# Designing a minibinder for a nucleotidyltransferase domain-containing protein

Our target is a nucleotidyltransferase domain-containing protein.

Target sequence: MLGAFLDNPVREFGWKELSVKLKLGPPSTKKYIDELKKEGIIEEKKFGARSLYRANRENRKFRLFMTFDMAFKIESSGLLEFLNRSYGYPAILLFGSYSTGEAVEGSDIDIAVVSESKKDVNIEDFEKKIGKEIQLFRFNKEEFGRLRKKNPSLYDGLRNGIVLSGRLDVS

Starting minibinder: MEQELKILKQYLELAELFADAFEFLRELRRKEEEATEEEREELREEYQKKQEFVNKAFKRMKELKKLL

Here is the predicted structure of the unmutated complex.
């Protein structure tokens, strides 16, 4: 149930839609919805006798769950192992809208690799497994150091991102 | 059903602890940038301890997610 809201953060779901889609009986559907509402992860909007449920995208827990779920999908897909072997165990970061928990259904996954390697890689199989497009950014140490002056917005995004593997040195 | 709800509650509880740890890691990273050389050693040790907690929680959440 939580995954449906994480994967579709702007969509509204009906009660029956959630019950049927997740193959849950009415008591189980009620318990899951009540728990997610209690945590502030979802909101209920009433339309007469019907209720619509959606993600509470302003909720801090929801945003962190989104980041986490994506980090977990990236790791489980084998992408981190592939990038580690391809680039010599570099720093690998998740940044952009998934790292802030503000992604929507159509958002790309932004991944950065800090490595001296210029190797081209094909990540298409991992994009297919995750179900989303991945924007792969590559920097060597010199290029990353220069970002602070040349593109401070991108530098701030990267240094505030989630380190998935390795270590990002900022000095 | 009742077991599945217990698993969901454990997952949400771990995710909350994990969220706090991620925020703390980001703060340590910012402090390290402005730190003196003496301060950086302590910050790096604290960072490693929090990173270990995050890794353990991630593994446990992975196990719980398979049961959901």
């Amino acid at each position: 149930m939580l995954g449906a809201f994480l994967d579709n953060p702007v969509r509204e779901f009906g009660w029956k839609e959630l019950s049927v889609k997740l193959k849950l009986g009415p008591p189980s559907t009620k318990k899951y919805i009540d728990e997610l509402k209690k945590e502030g992860i979802i909101e209920e909007k009433k339309f007469g006798a019907r209720s619509l449920y959606r993600a509470n995208r302003e909720n801090r827990k929801f945003r962190l769950f989104m980041t986490f779920d994506m980090a977990f999908k990236i790791e489980s897909s084998g992408l981190l192992e592939f990038l580690n072997r391809s680039y010599g165990y570099p720093a690998i970061l998740l940044f952009g809208s998934y790292s802030t928990g503000e992604a929507v259904e159509g958002s790309d996954i932004d991944i950065a690799v800090v490595s001296e390697s210029k190797k081209d890689v094909n990540i298409e199989d991992f994009e297919k497994k995750i179900g989303k497009e991945i924007q792969l950014f590559r920097f060597n140490k010199e290029e990353f150091g220069r970002l602070r002056k040349k593109n401070p917005s991108l530098y701030d995004g990267l240094r505030n991102g989630i380190v998935l593997s390795g270590r990002l040195d900022v000095s | 059903m009742e077991q599945e709800l217990k698993i969901l509650k454990q997952y949400l509880e771990l995710a909350e602890l994990f969220a706090d740890a991620f925020e703390f890691l980001r703060e340590l990273r910012r402090k390290e940038e402005e730190a003196t050389e003496e301060e950086r050693e302590e910050l790096r040790e604290e960072y490693q301890k929090k990173q270990e907690f995050v890794n353990k929680a991630f593994k446990r959440m992975k196990e719980l997610k398979k049961l959901l």

Every structure and binding effect we discuss is a computed prediction; nothing has been measured.

## Round 1

We begin with A15→E + R26→N in the binder's first helix and R40→Q in its second. The variant ranks lower than the start. Neither has a reliable pose, so contacts cannot tell us why.

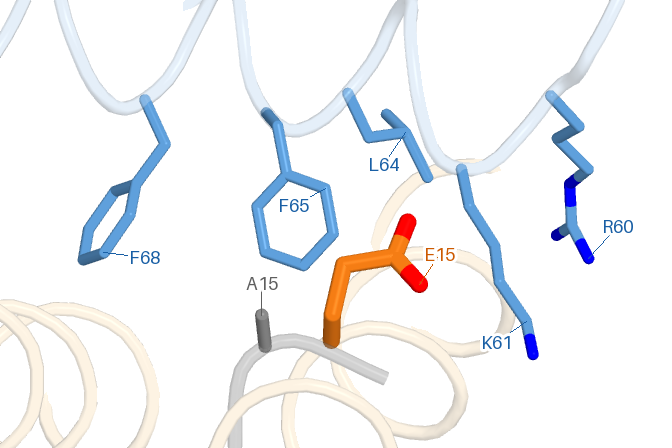
Binder A15→E with target R60, K61, L64, F65 and F68; the old side chain is gray, the new one orange and the target blue. Throughout, dashed lines are the polar contacts of just the one model drawn; the text counts only contacts that most of the models share.

## Round 2

With M1→I at the N-terminus and L5→D + E33→Q in the first helix, predicted affinity decreases. Aspartate is a poor helix former, but without a settled pose we cannot single it out.

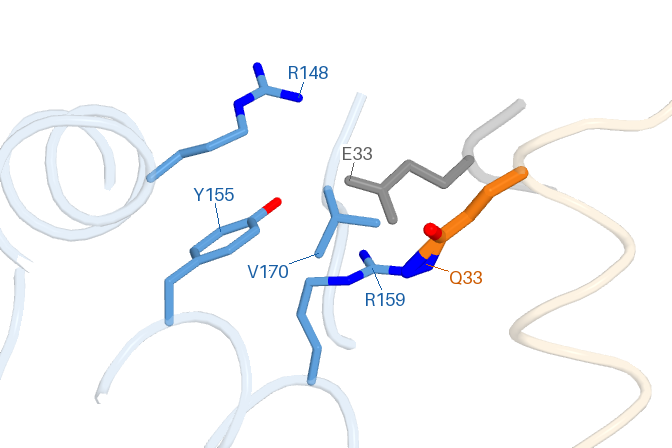
Binder E33→Q with target R148, Y155, R159 and V170.

## Round 3

Next comes L5→Y + F18→Q in the first helix, and the ranking holds about level. One site gains an aromatic ring and the other loses one, while the binder's placement stays uncertain.

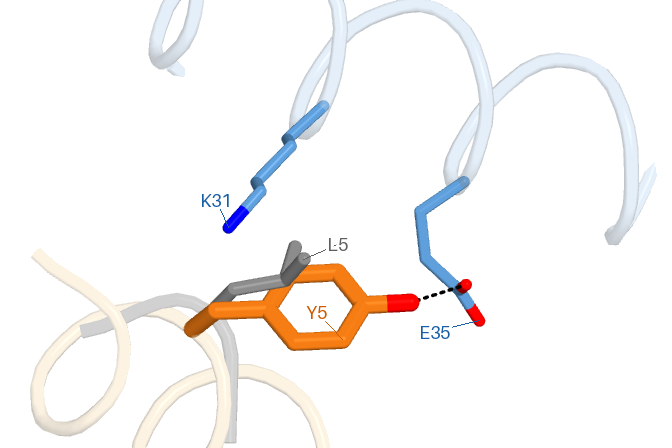
Binder L5→Y with target K31 and E35.

## Round 4

R26→H + R40→E, one mutation in each helix, ranks lower. The binder becomes more negative, though there is still no trustworthy interface to interpret.

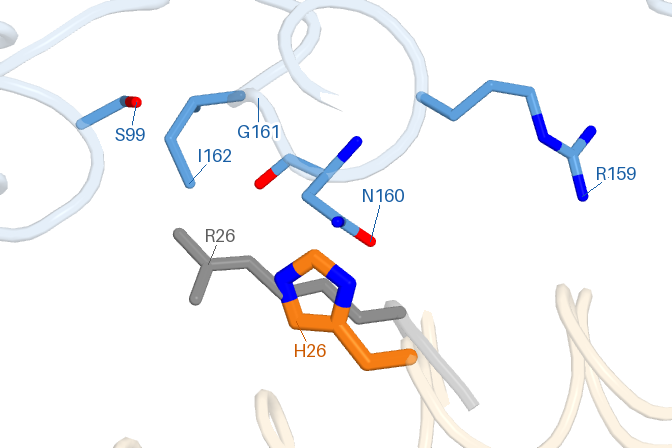
Binder R26→H with target R159, N160, G161 and I162.

## Round 5

Take L8→E + E32→D in the first helix and R40→Y in the second. Predicted affinity decreases. The pose remains unresolved, and the starting design is still the current lead.

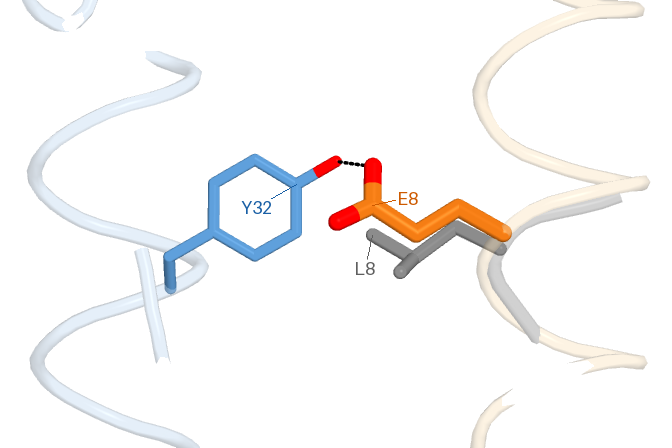
Binder L8→E with target Y32, the old binder laid onto the new pose.

## Round 6

Now we try F22→Q in the first helix and A57→L in the second. The pair ranks higher and becomes the current lead.

A credible pose appears, with binder Q22 against I162 on a target strand, while binder L57 makes no lasting target contact. Glutamine may suit a strand's polar backbone, or leucine may stabilize the binder's helix. We cannot separate the two.

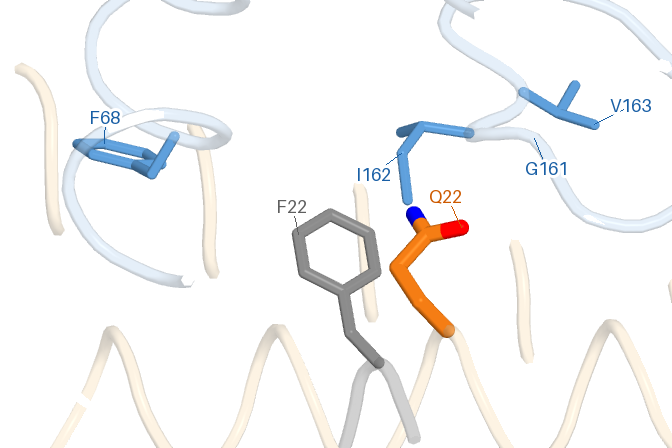
Binder F22→Q with target F68, G161, I162 and V163.

## Round 7

L68→Q changes the binder's C-terminal residue. Predicted affinity increases greatly, and we carry the mutation forward.

Neither side chain holds a contact with the target. Elsewhere, binder E4, L5 and Y11 actually lose packing against target Y32, K31 and F65, respectively. The contacts do not explain this gain; perhaps a polar end favors a better fold or placement.

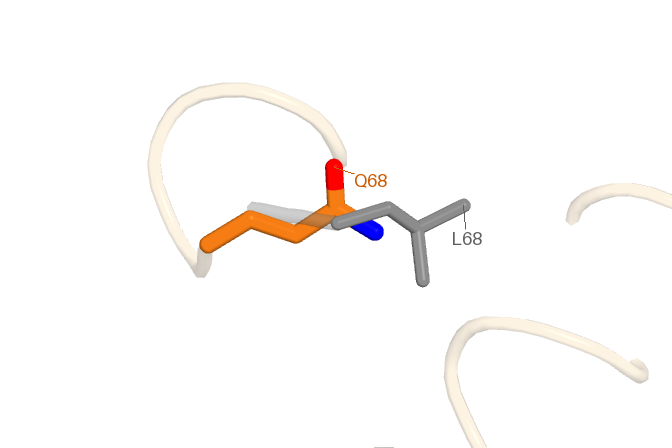
Binder L68→Q, the old binder laid onto the new pose, with no target residue near enough to draw.

## Round 8

E16→A + Q22→I, both in the first helix, ranks lower than the current lead.

Alanine gives up the salt bridge to target R60. Isoleucine still rests against target I162, but its side chain cannot make glutamine's hydrogen bond to the V163 backbone. Binder Y11 also loses its hydrogen bond to target D69. These polar losses plausibly cost affinity, though we cannot apportion the effect.

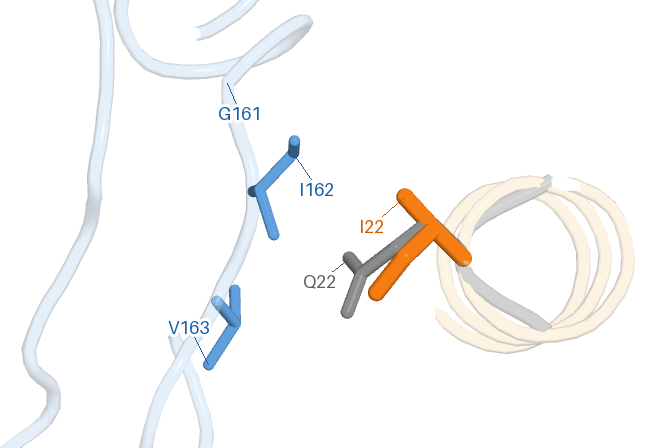
Binder Q22→I with target G161, I162 and V163.

## Round 9

Here we combine Y11→M + R26→H in the first helix with Q51→L in the second. Predicted affinity increases, giving us a new lead.

Binder Y11 lay against target L2 and F68 and hydrogen-bonded to D69; the flexible methionine meets target F65 instead. Binder H26 keeps arginine's packing on target N160, but its backbone hydrogen bond goes to G161 rather than N160. Binder L51 settles against target G166, which glutamine only grazed, and binder Q22 and L25 gain packing on target V163.

Closer nonpolar packing may be the benefit, but no mutation earns the credit alone.

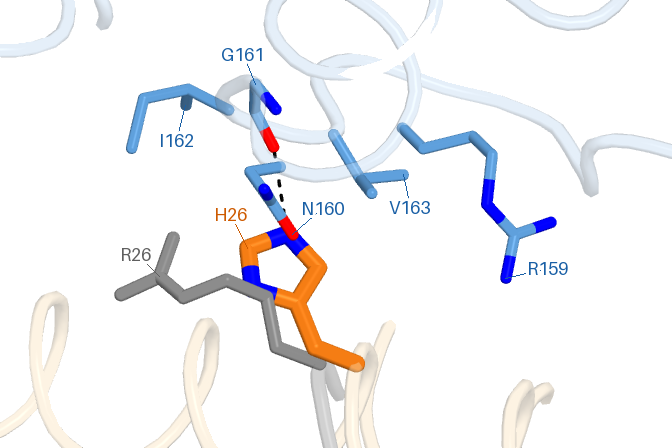
Binder R26→H with target R159, N160, G161, I162 and V163.

## Round 10

E33→D shortens an acidic side chain in the first helix. The ranking barely moves, so we keep the current lead. Aspartate preserves the salt bridge to target R159 and loses the packing on target V170, which therefore seems dispensable.

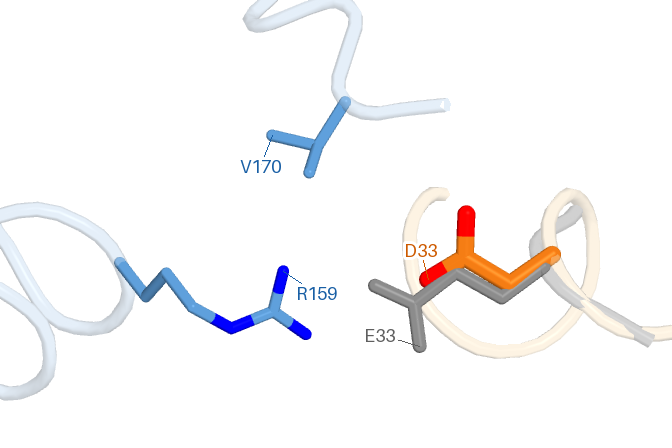
Binder E33→D with target R159 and V170.

## Round 11

With M1→L + E4→R near the N-terminus and F58→Y in the second helix, predicted affinity is essentially unchanged. None is kept.

Binder L1 extends methionine's contact with target S28 to K31 and Y32. Binder R4 stays against target L24 and adds a hydrogen bond to the target's L22 backbone. Binder Y58 meets target F68, A71, F72 and E75, just as phenylalanine did. Extra contacts, we see, need not raise the ranking.

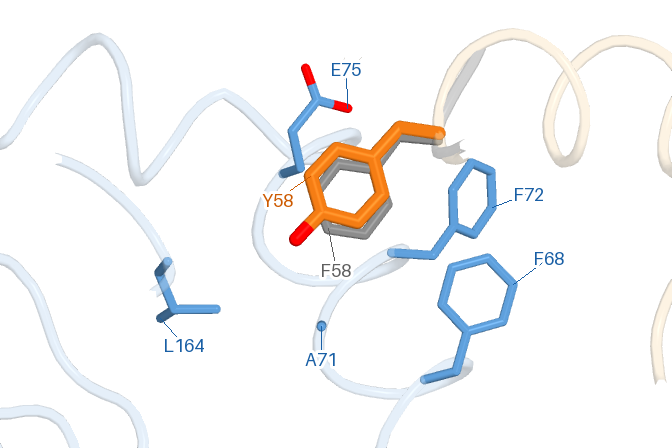
Binder F58→Y with target F68, A71, F72, E75 and L164.

## Round 12

L14→I, in the first helix, ranks about the same and is set aside. Both isomers lie against target F68, suggesting that hydrophobic bulk matters more here than branching. Binder K62 gains a salt bridge to target E75 while binder M61 leaves target F65, with no net benefit.

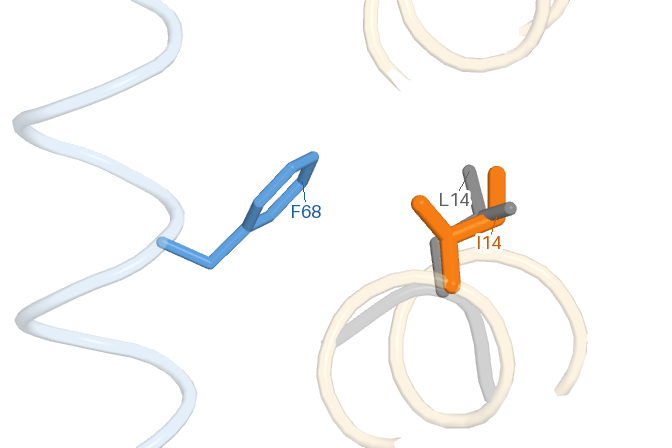
Binder L14→I with target F68.

## Round 13

We return to the first helix with E33→V. Predicted affinity holds steady, and the current lead stays.

Valine loses the salt bridge to target R159 and only brushes V170. Since glutamate, aspartate and valine rank alike, the bridge probably adds little overall. Its loss may be offset as binder R29 sheds a like-charge encounter with target R159, although binder E32 acquires one with target D169.

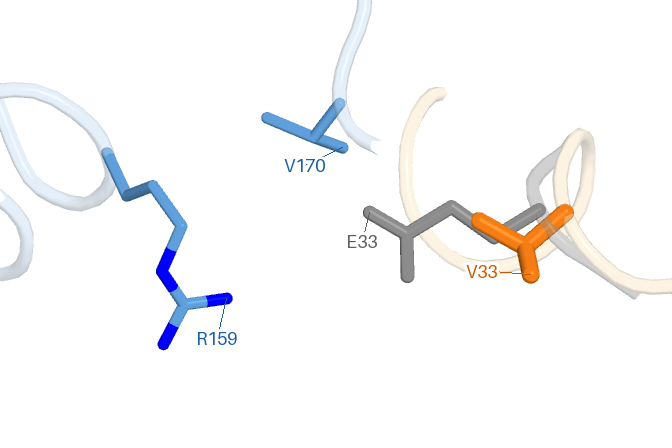
Binder E33→V with target R159 and V170.

## Round 14

H26→R + Y47→Q restores arginine in the first helix and removes a ring from the second. The variant ranks level with the current lead, which we retain.

Binder R26 moves the backbone hydrogen bond from target G161 back to N160. Binder Q47 still lies along target R167 and hydrogen-bonds to it, replacing tyrosine's bond to the G166 backbone. These target loops appear to accept alternative polar partners, which also cautions us against crediting histidine for round 9.

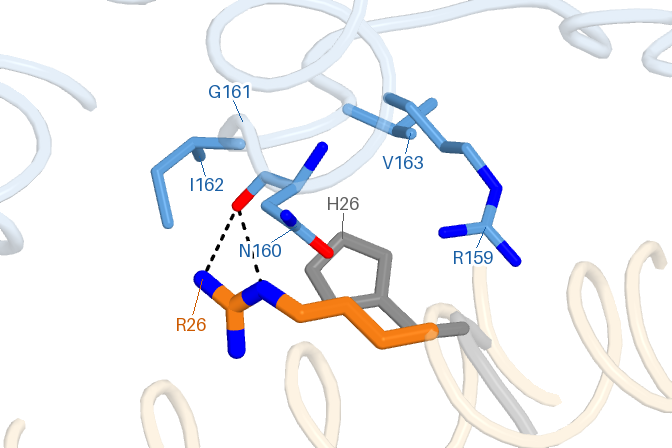
Binder H26→R with target R159, N160, G161, I162 and V163.

## Round 15

E2→G, at the start of the first helix, leaves predicted affinity about where it was and is not adopted. Neither residue engages the target consistently, and a helix end can often tolerate glycine.

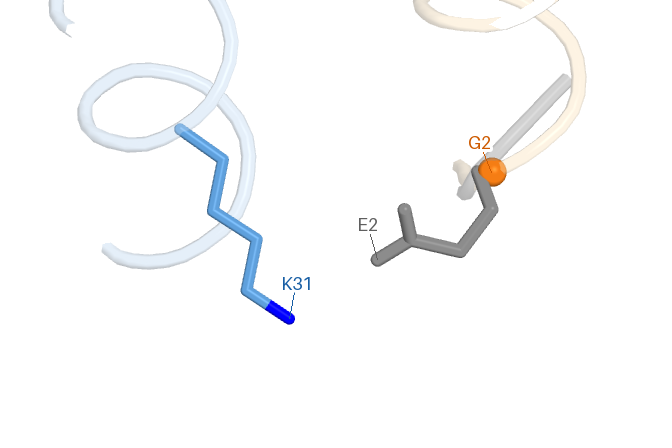
Binder E2→G with target K31.

## Round 16

F18→V + A19→K changes neighbors midway along the first helix. Predicted affinity decreases sharply.

Binder F18 spanned target F68, A71 and I162, but the smaller valine reaches only F68. Binder K19 keeps alanine's contact with target L64, placing a long, charged side chain beside a hydrophobic one. Binder L14 also loses target F68, and binder A15 and M61 lose target F65. The hydrophobic center appears to loosen, and either mutation could be responsible.

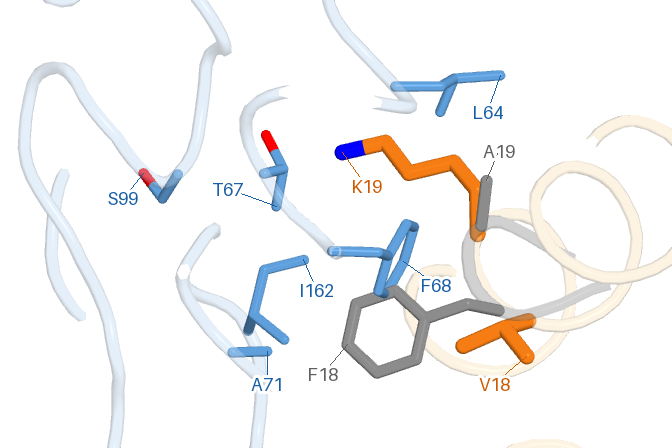
Binder F18→V + A19→K with target L64, T67, F68, A71 and I162.

## What the predictions favor

The best design is the lead from round 9, carrying Y11→M + F22→Q + R26→H + Q51→L + A57→L + L68→Q. It ranks far higher than the start and has a confidently modelled interface.

Final sequence: MEQELKILKQMLELAELFADAQEFLHELRRKEEEATEEEREELREEYQKKLEFVNKLFKRMKELKKLQ

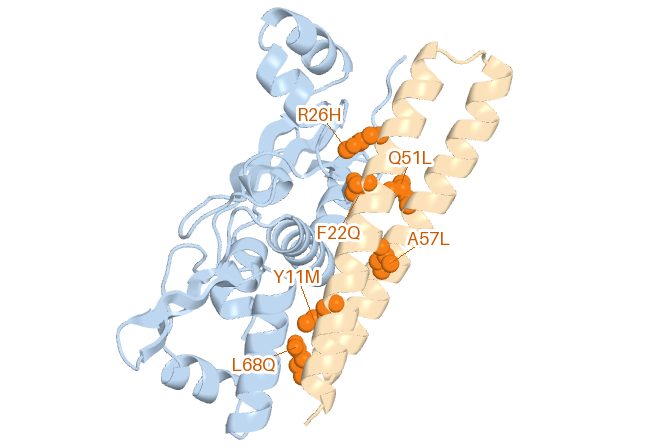
The final complex, with the target pale blue, the binder pale orange and side chains that differ from the start as orange spheres.

The predictions favor hydrophobic cover for the target helix bearing L64, F65, F68, A71 and F72. Binder M11, L14, A15, F18, A19, F58 and M61 supply it, with a large aromatic at 18 and a small neighbor at 19 as the preferred pairing. Binder L5, L8 and L12 extend the packing toward target Y32, L36 and I41, and binder L51 covers target G166.

Around that center, they favor an acid at binder position 16 facing target R60, and a hydrogen-bonding side chain at binder position 22 for the target's V163 backbone, though we only see these removed together. Binder positions 2, 26, 33 and 47 look tolerant, and the binder's C-terminus fares much better with glutamine than leucine.

So avoid shrinking binder F18 while putting a bulky charge beside it, avoid stripping the polar pair at 16 and 22, and do not assume that another peripheral contact will increase predicted affinity.